A nanobody against a MoaD/ThiS family protein

The surface to look at is one face of a small sheet, the short helix beside it, and a tail that ends in two glycines. It belongs to a MoaD/ThiS family protein from a Deltaproteobacteria bacterium, and a 119-residue nanobody covers it. Every structure and every effect on binding that we discuss is a computed prediction, not a measurement.

Here is the target: MSIRVRFLSAFQDLTEGRKVFTVEGDRVLSALQDLEGQVPGLREKLRLSEGTIHPAYHLFLLRKGRQLLCQDLHQALEDGDELVITPVISGG

Here is the starting nanobody: QVQLVESGGGLVQAGGSLRLSCAASGYTHSIEIMGWYRQAPGKERELVAGIIVSLGITYYADSVKGRFTISRDNAKNTVYLQMNSLKPEDTAVYYCAALDESGTGDLYWGQGTQVTVSS

Structure prediction before any mutation:
């Protein structure tokens, strides 16, 4: 299914200013894999391992007006879901 | 140049509550993320809570979940931290931080407000 993925401005160099992508996937991980094929360098920046997001970032799932912090990349996606990739503000 | 001004710190007994405020001004780009950090003497600065302004998405450190609430005044770039059930280990200087939409990745910091929780 087609899923929208939104980046915050901290990623603008990797995305060349594009904030929203459409990806194919039935699970969070498969959607991220498709996104990584569209955005060179994203996997190295975003993921610590195959099933783990680097702790410098949060991945949120927006579903029917609700938000969920994604901690399990094997979570199934539903029609109308959106993913949001954001930096965690770090203290230095 | 973005300026952040914290207020609301003080001395409170354990189990009490405080509400911190942070007002942003001087920005030329929309503020994208605002948040609260804290630093206790001899410790590193740590995340407490954050909010993604345009989406209303909030997040918290595990140590404060269920006790602290971050919120925002939609008419202003002002965020609040409601701190309930305070413990002595919450004693720290609390800093407001912001990230704007410029894409530089530069963080803006306030000067901090002291919170002291007595037993």
């Amino acid at each position: 299914m087609s899923i929208r993925v939104r980046f915050l401005s901290a990623f603008q160099d990797l995305t060349e200013g594009r904030k929203v992508f459409t990806v194919e996937g039935d699970r969070v991980l498969s959607a991220l894999q498709d996104l990584e094929g569209q955005v060179p360098g994203l996997r190295e920046k975003l993921r610590l391992s195959e099933g783990t997001i680097h702790p410098a970032y949060h991945l949120f799932l927006l579903r029917k007006g609700r938000q969920l912090l994604c901690q399990d990349l094997h979570q199934a996606l539903e029609d109308g879901d959106e993913l949001v990739i954001t930096p965690v503000i770090s203290g230095g | 140049q973005v300026q952040l001004v914290e207020s609301g710190g003080g001395l409170v007994q354990a189990g009490g509550s405080l509400r911190l405020s942070c007002a942003a001004s001087g920005y030329t780009h929309s503020i994208e993320i605002m948040g609260w950090y804290r630093q206790a003497p001899g410790k590193e600065r740590e995340l407490v809570a954050g909010i993604i302004v345009s989406l209303g998405i909030t997040y918290y450190a595990d140590s404060v979940k269920g006790r602290f609430t971050i919120s925002r005044d939609n008419a202003k770039n002002t965020v609040y931290l409601q701190m309930n059930s305070l413990k002595p280990e919450d004693t720290a200087v609390y800093y407001c931080a912001a990230l704007d939409e410029s894409g530089t990745g530069d963080l803006y910091w306030g000067q901090g407000t002291q919170v002291t929780v007595s037993s």

We number each chain sequentially, without an antibody numbering scheme. At the start, the binder's CDR1 lies against target Leu8, Ser9, Pro87 and Ile89. CDR2 spreads across the sheet, including Arg6, His58 and Phe60. CDR3 reaches Gln12 on the helix and joins the framework residues Tyr37 and Trp109 around the target's tail. In each round, a script makes substitutions in the best design so far, which we call the reference.

Round 1. We begin in the binder's CDR2 with Gly56 to Gln, and predicted affinity holds steady. Glycine only grazes target Gln67, and the longer amide does no more. Elsewhere, binder Trp109 gains contact with target Ile89, while binder Tyr37 loses its hydrogen bond to the Ser90 backbone. We keep glycine.

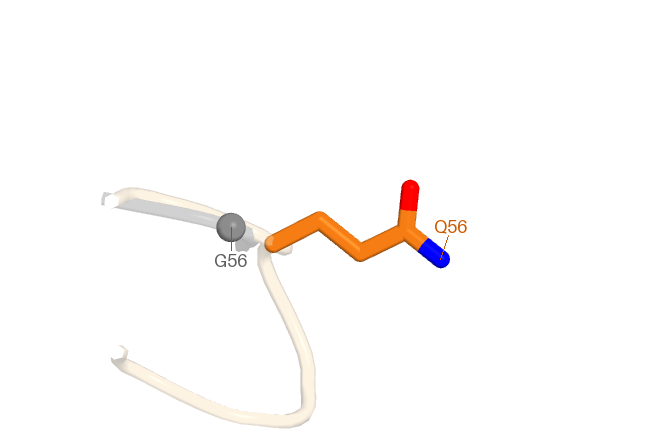
Gly56 to Gln, with the old side chain gray and the new one orange; target residues, blue in these close-ups, are too distant to be drawn here. Here and below, any dashes link polar atoms that lie close in one sampled model; the discussion ignores those that don't recur across predictions.

Round 2. Tyr59 to Gln, also in CDR2, ranks about level with the reference. Tyrosine rests against target His58 and Phe60, whereas glutamine hydrogen-bonds to His58 and touches Ile89. Binder Ile52 also loses contact with Phe60. The new contacts may roughly repay the lost packing, and tyrosine stays.

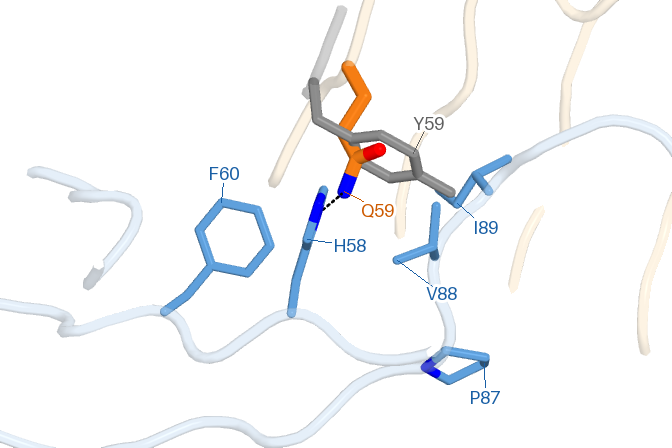
Tyr59 to Gln, with target His58, Phe60 and Ile89.

Round 3. Two CDR3 substitutions come together, Glu101 to Ser and Leu107 to Glu, and predicted affinity rises. Position 101 hardly meets the target with either side chain. At 107, leucine simply leans on target Ile89. Glutamate keeps that contact and adds hydrogen bonds to Ser90 and to the backbone from Ser90 through Gly92. A carboxylate suits the exposed backbone amides of a glycine-rich tail, but we cannot divide the credit between the substitutions. Both enter the reference.

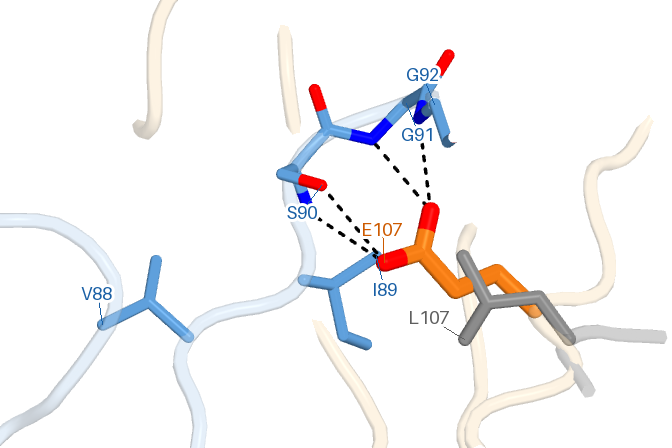
Leu107 to Glu, with the target's tail from Val88 to Gly92.

Round 4. Gly56 to Asn, back in CDR2, leaves the ranking essentially unchanged. Like glutamine, asparagine merely brushes target Gln67. This position seems to have room for an amide but little use for one, and the reference stands.

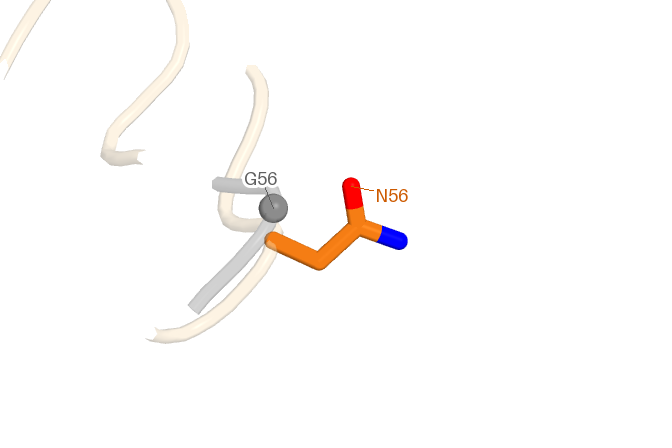
Gly56 to Asn, with no target residue near enough to draw.

Round 5. With Tyr59 to Gly in CDR2, predicted affinity falls sharply. The ring that covers target His58 and Phe60 is gone, and the complex can no longer be modelled with confidence. Since glutamine is tolerated, the likely need is a side chain that reaches the sheet, aromatic or not.

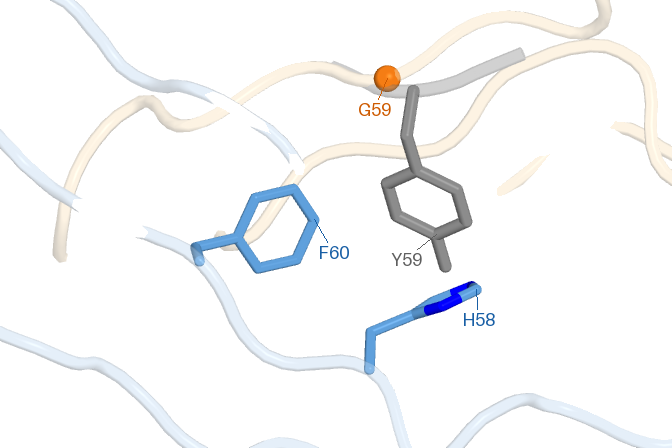
Tyr59 to Gly, with target His58 and Phe60.

Round 6. At the same position, Tyr59 to Phe ranks lower. The ring still meets target His58 and Phe60, although binder Glu107 loses its packing against Ser90. Only a hydroxyl has been removed. Tyrosine and glutamine both have polar tips, which may matter, but we see no hydrogen bond from the hydroxyl to the target to confirm that.

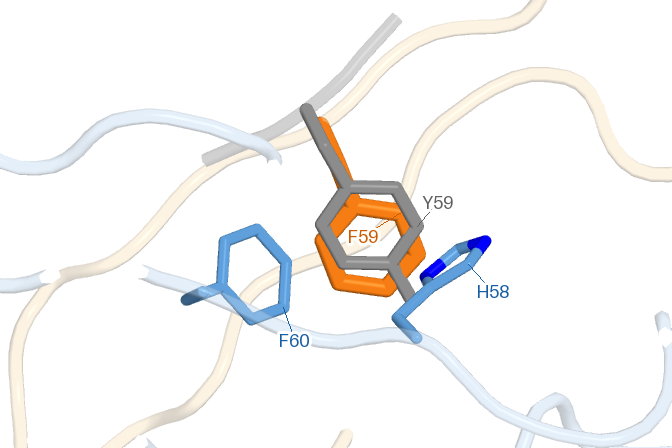
Tyr59 to Phe, beside target His58 and Phe60.

Round 7. Next comes Leu99 to Gly in CDR3, and the design ranks far lower. Leucine sits against target Pro87 and Ile89, a nonpolar patch at the base of the tail. With glycine, no reliable binding arrangement emerges. Removing the side chain probably uncovers that patch and may loosen the loop, so we keep leucine.

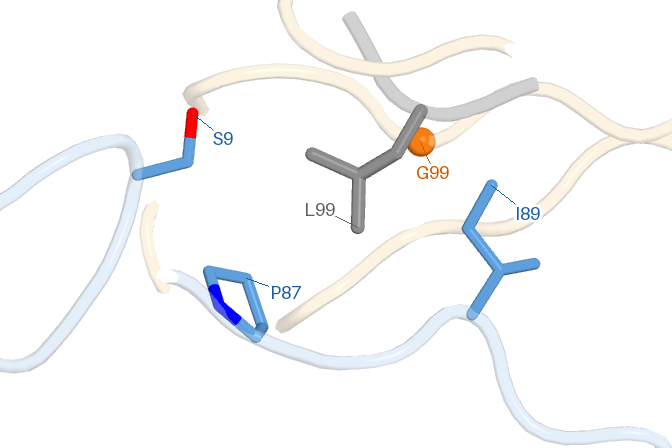
Leu99 to Gly, with target Ser9, Pro87 and Ile89.

Round 8. Ser101 to Asn, in CDR3, makes no appreciable difference to predicted affinity. Each of these small polar residues only skims target Ser9, so there appears to be little to gain or lose. Serine remains.

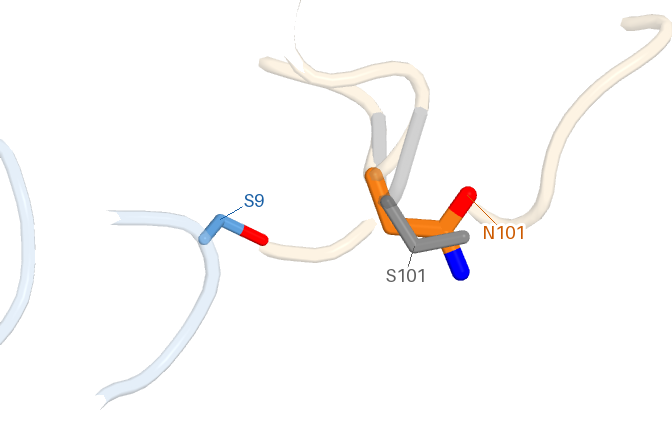
Ser101 to Asn, near target Ser9.

Round 9. Two places along CDR3 we have Gly103 to His, and predicted affinity rises. Glycine scarcely reaches target Gln12, but histidine lies against it and hydrogen-bonds to Asp13. A ring that can donate a hydrogen bond plausibly suits this polar, acidic part of the helix. In CDR1, binder Glu32 and Ile33 also recover contacts with target Ser9 and Leu8 that disappear in round 3. Histidine is carried forward.

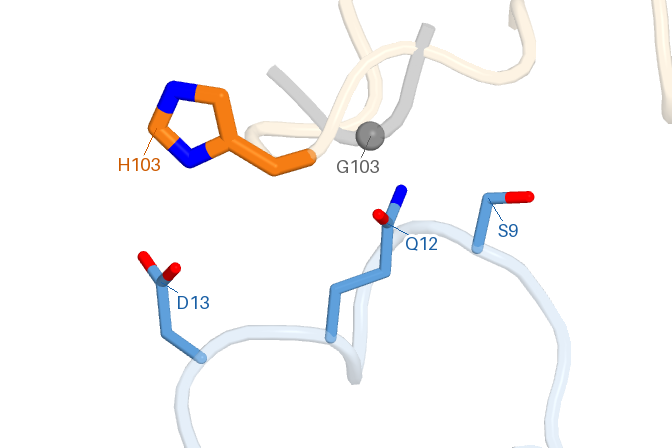
Gly103 to His, with target Ser9, Gln12 and Asp13.

Round 10. For its CDR3 neighbour, Ser102 to Arg, predicted affinity falls steeply. Serine sits lightly by target Ser9, Ala10 and Gln12, while arginine finds no lasting partner. Binder Glu32 loses its hydrogen bond to the Ser9 backbone, and binder Ile33 and Leu55 lose contact with Leu8 and Arg6, respectively. The large, charged side chain may disturb how the loops settle.

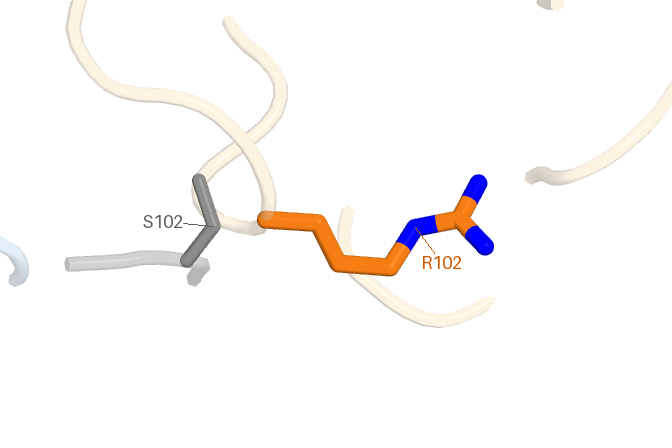
Ser102 to Arg, with no target residue close enough to show.

Round 11. His29 to Asp, in CDR1, ranks much lower. Neither residue holds a steady contact with the target, so direct interactions do not explain this. Binder Ile33 does slip off target Leu8, and binder His103 off Gln12, which suggests an indirect effect on loop shape.

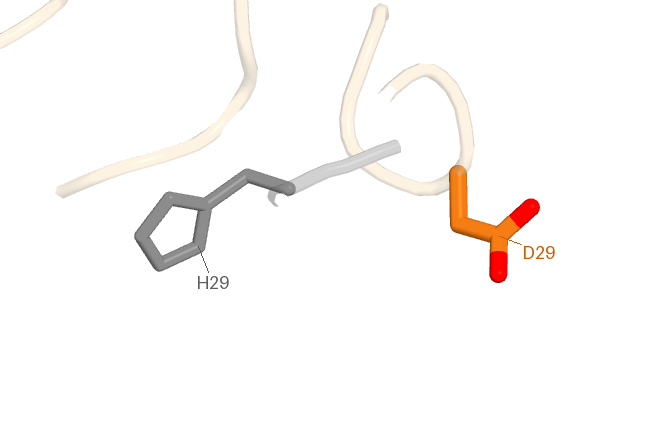
His29 to Asp, with the old binder laid onto the new pose and no target residue near enough to draw.

Round 12. We pair Leu55 to Asp in CDR2 with Leu99 to Ile in CDR3, and predicted affinity falls a long way. Aspartate forms a salt bridge with target Arg6 but gives up leucine's packing against Arg6 and Val84. Isoleucine still meets target Pro87 and Ile89. Lost nonpolar cover at 55 or the different branching at 99 could be responsible; either way, the salt bridge does not rescue the pair.

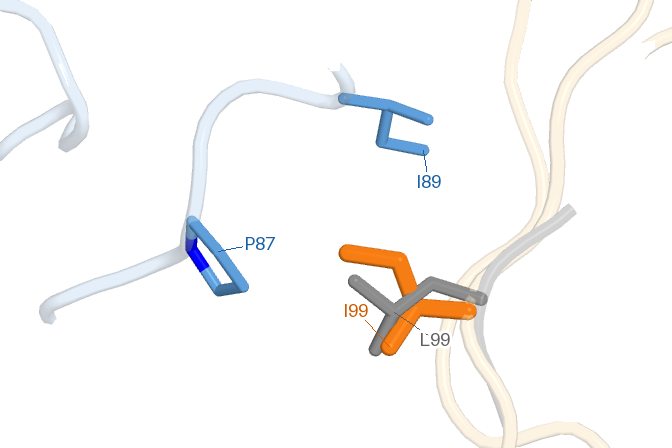
Leu99 to Ile, with target Pro87 and Ile89.

Round 13. Ile33 to Thr, in CDR1, puts the design far lower in the ranking. Isoleucine spans target Leu8, Pro87 and Ile89, linking the loop before the helix to the base of the tail. Threonine keeps only Ile89. It is probably both too short and too polar for this hydrophobic spot.

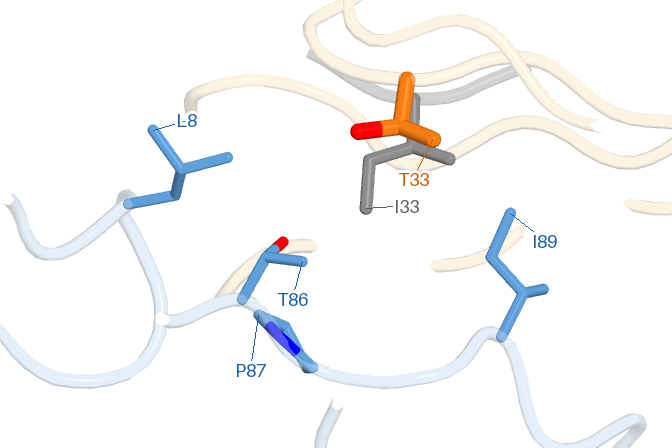
Ile33 to Thr, with target Leu8, Thr86, Pro87 and Ile89.

Round 14. At the start of CDR3, Ala97 to Phe brings a large fall in predicted affinity. Both residues touch target Ile89, but with the ring present, binder Ile33 loses Pro87 and Ile89. New hydrogen bonds from binder Thr58 to target Gln67 do not compensate. The extra bulk seems to crowd out a useful neighbour.

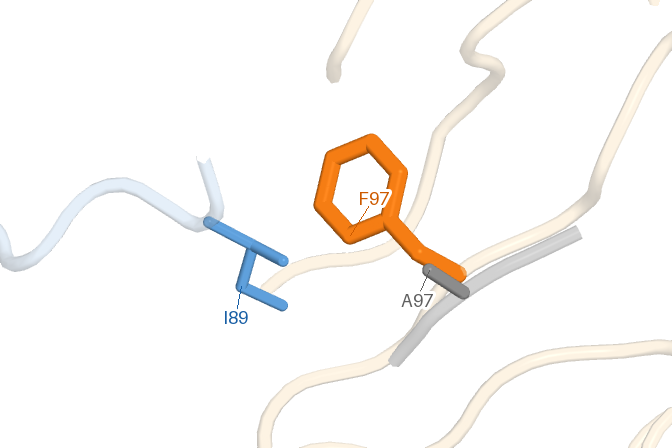
Ala97 to Phe, against target Ile89.

Round 15. Next door in CDR3, Ala98 to Lys ranks lower. Either residue makes only glancing contact with target Ile89, and the other contacts hold. The interface offers no clear explanation, and we keep alanine.

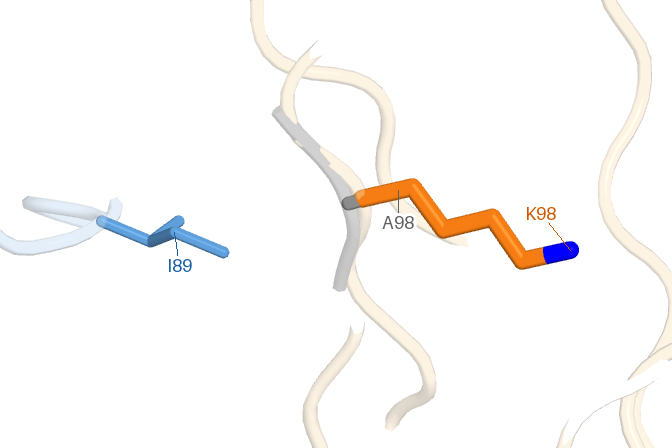
Ala98 to Lys, near target Ile89.

Round 16. Combine Tyr59 to Ile in CDR2 with Leu99 to Tyr in CDR3, and predicted affinity falls. Isoleucine retains target His58 but loses Phe60. The new tyrosine keeps target Pro87 and Ile89 and extends to Ala10. A shorter, wholly nonpolar residue at 59 fits our earlier reading of that position, but we cannot tell which substitution does the harm.

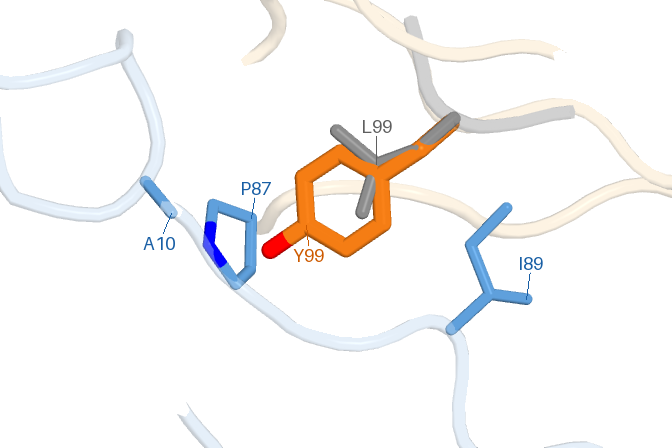
Leu99 to Tyr, with target Ala10, Pro87 and Ile89.

Round 17. Ile57 to Trp, in CDR2, also ranks lower. Tryptophan keeps isoleucine's contacts with target Phe60, Leu62 and Gln67 and adds Val84. Meanwhile, binder Ile33 and Ile52 both lose target Leu8, and binder Glu32 loses its bond to the Ser9 backbone. The bigger ring may cover more sheet at the cost of shifting its neighbours.

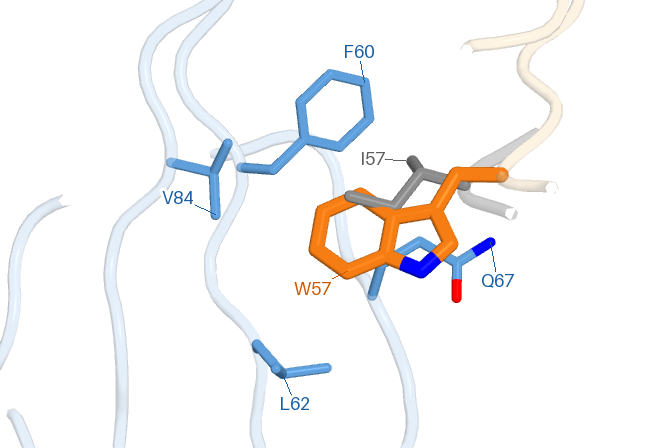
Ile57 to Trp, with target Phe60, Leu62, Gln67 and Val84.

Round 18. We return to CDR1 for Ile33 to Val, and predicted affinity falls, though less than with threonine. Valine likewise holds target Ile89 and loses Leu8 and Pro87. Because the two replacements are similar in shape, we can infer that lost reach costs something and added polarity costs more.

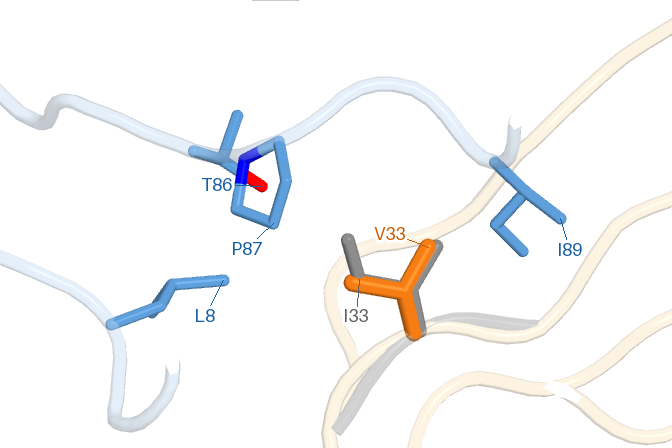
Ile33 to Val, with target Leu8, Thr86, Pro87 and Ile89.

Round 19. Leu99 to Met, in CDR3, ranks higher. Methionine meets the same target residues as leucine, Pro87 and Ile89, and the only other change is that binder Glu32 loses contact with Leu8. The contacts alone do not explain the gain, though a flexible, unbranched chain may fit the patch more closely. Methionine joins the reference.

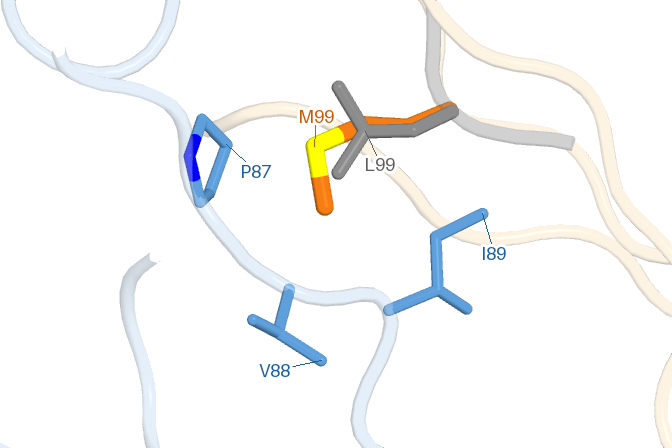
Leu99 to Met, with target Pro87, Val88 and Ile89.

That gives us the best design, carrying Leu99 to Met, Glu101 to Ser, Gly103 to His and Leu107 to Glu, all in CDR3. It ranks far higher than the start, and its interface is predicted with confidence.

Here is its sequence: QVQLVESGGGLVQAGGSLRLSCAASGYTHSIEIMGWYRQAPGKERELVAGIIVSLGITYYADSVKGRFTISRDNAKNTVYLQMNSLKPEDTAVYYCAAMDSSHTGDEYWGQGTQVTVSS

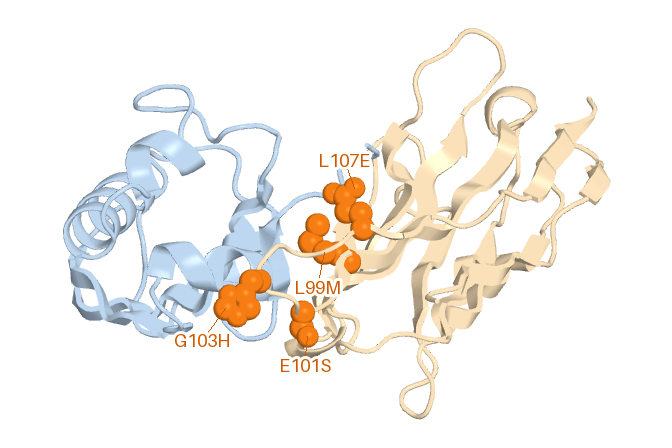
The whole final complex, with the target pale blue, the binder pale orange and the side chains that differ from the start as orange spheres.

So what does this target want? The predictions favor a closely fitted hydrophobic centre over its Leu8, Pro87 and Ile89, supplied by isoleucine at binder position 33, methionine at 99 and a small alanine at 97. On the sheet, they favor keeping the binder's aliphatic Ile52, Leu55 and Ile57, and a long side chain with a polar tip at 59, where tyrosine covers target His58 and Phe60.

Around that centre, the favored design uses polar partners. Binder His103 meets target Gln12 and Asp13, and binder Glu32 hydrogen-bonds to Ser9 and forms a salt bridge with Lys19. Binder Glu107, tested only together with Ser101, hydrogen-bonds to the tail, supported by framework Tyr37 and Trp109. Positions 56 and 101 tolerate the amides tried.

The predictions argue against shortening 33, stripping 59 or 99 down to glycine, and putting large rings at 57 or 97. They also disfavor the charges tried at 29, 98 and 102, even though those positions have little or no contact with the target.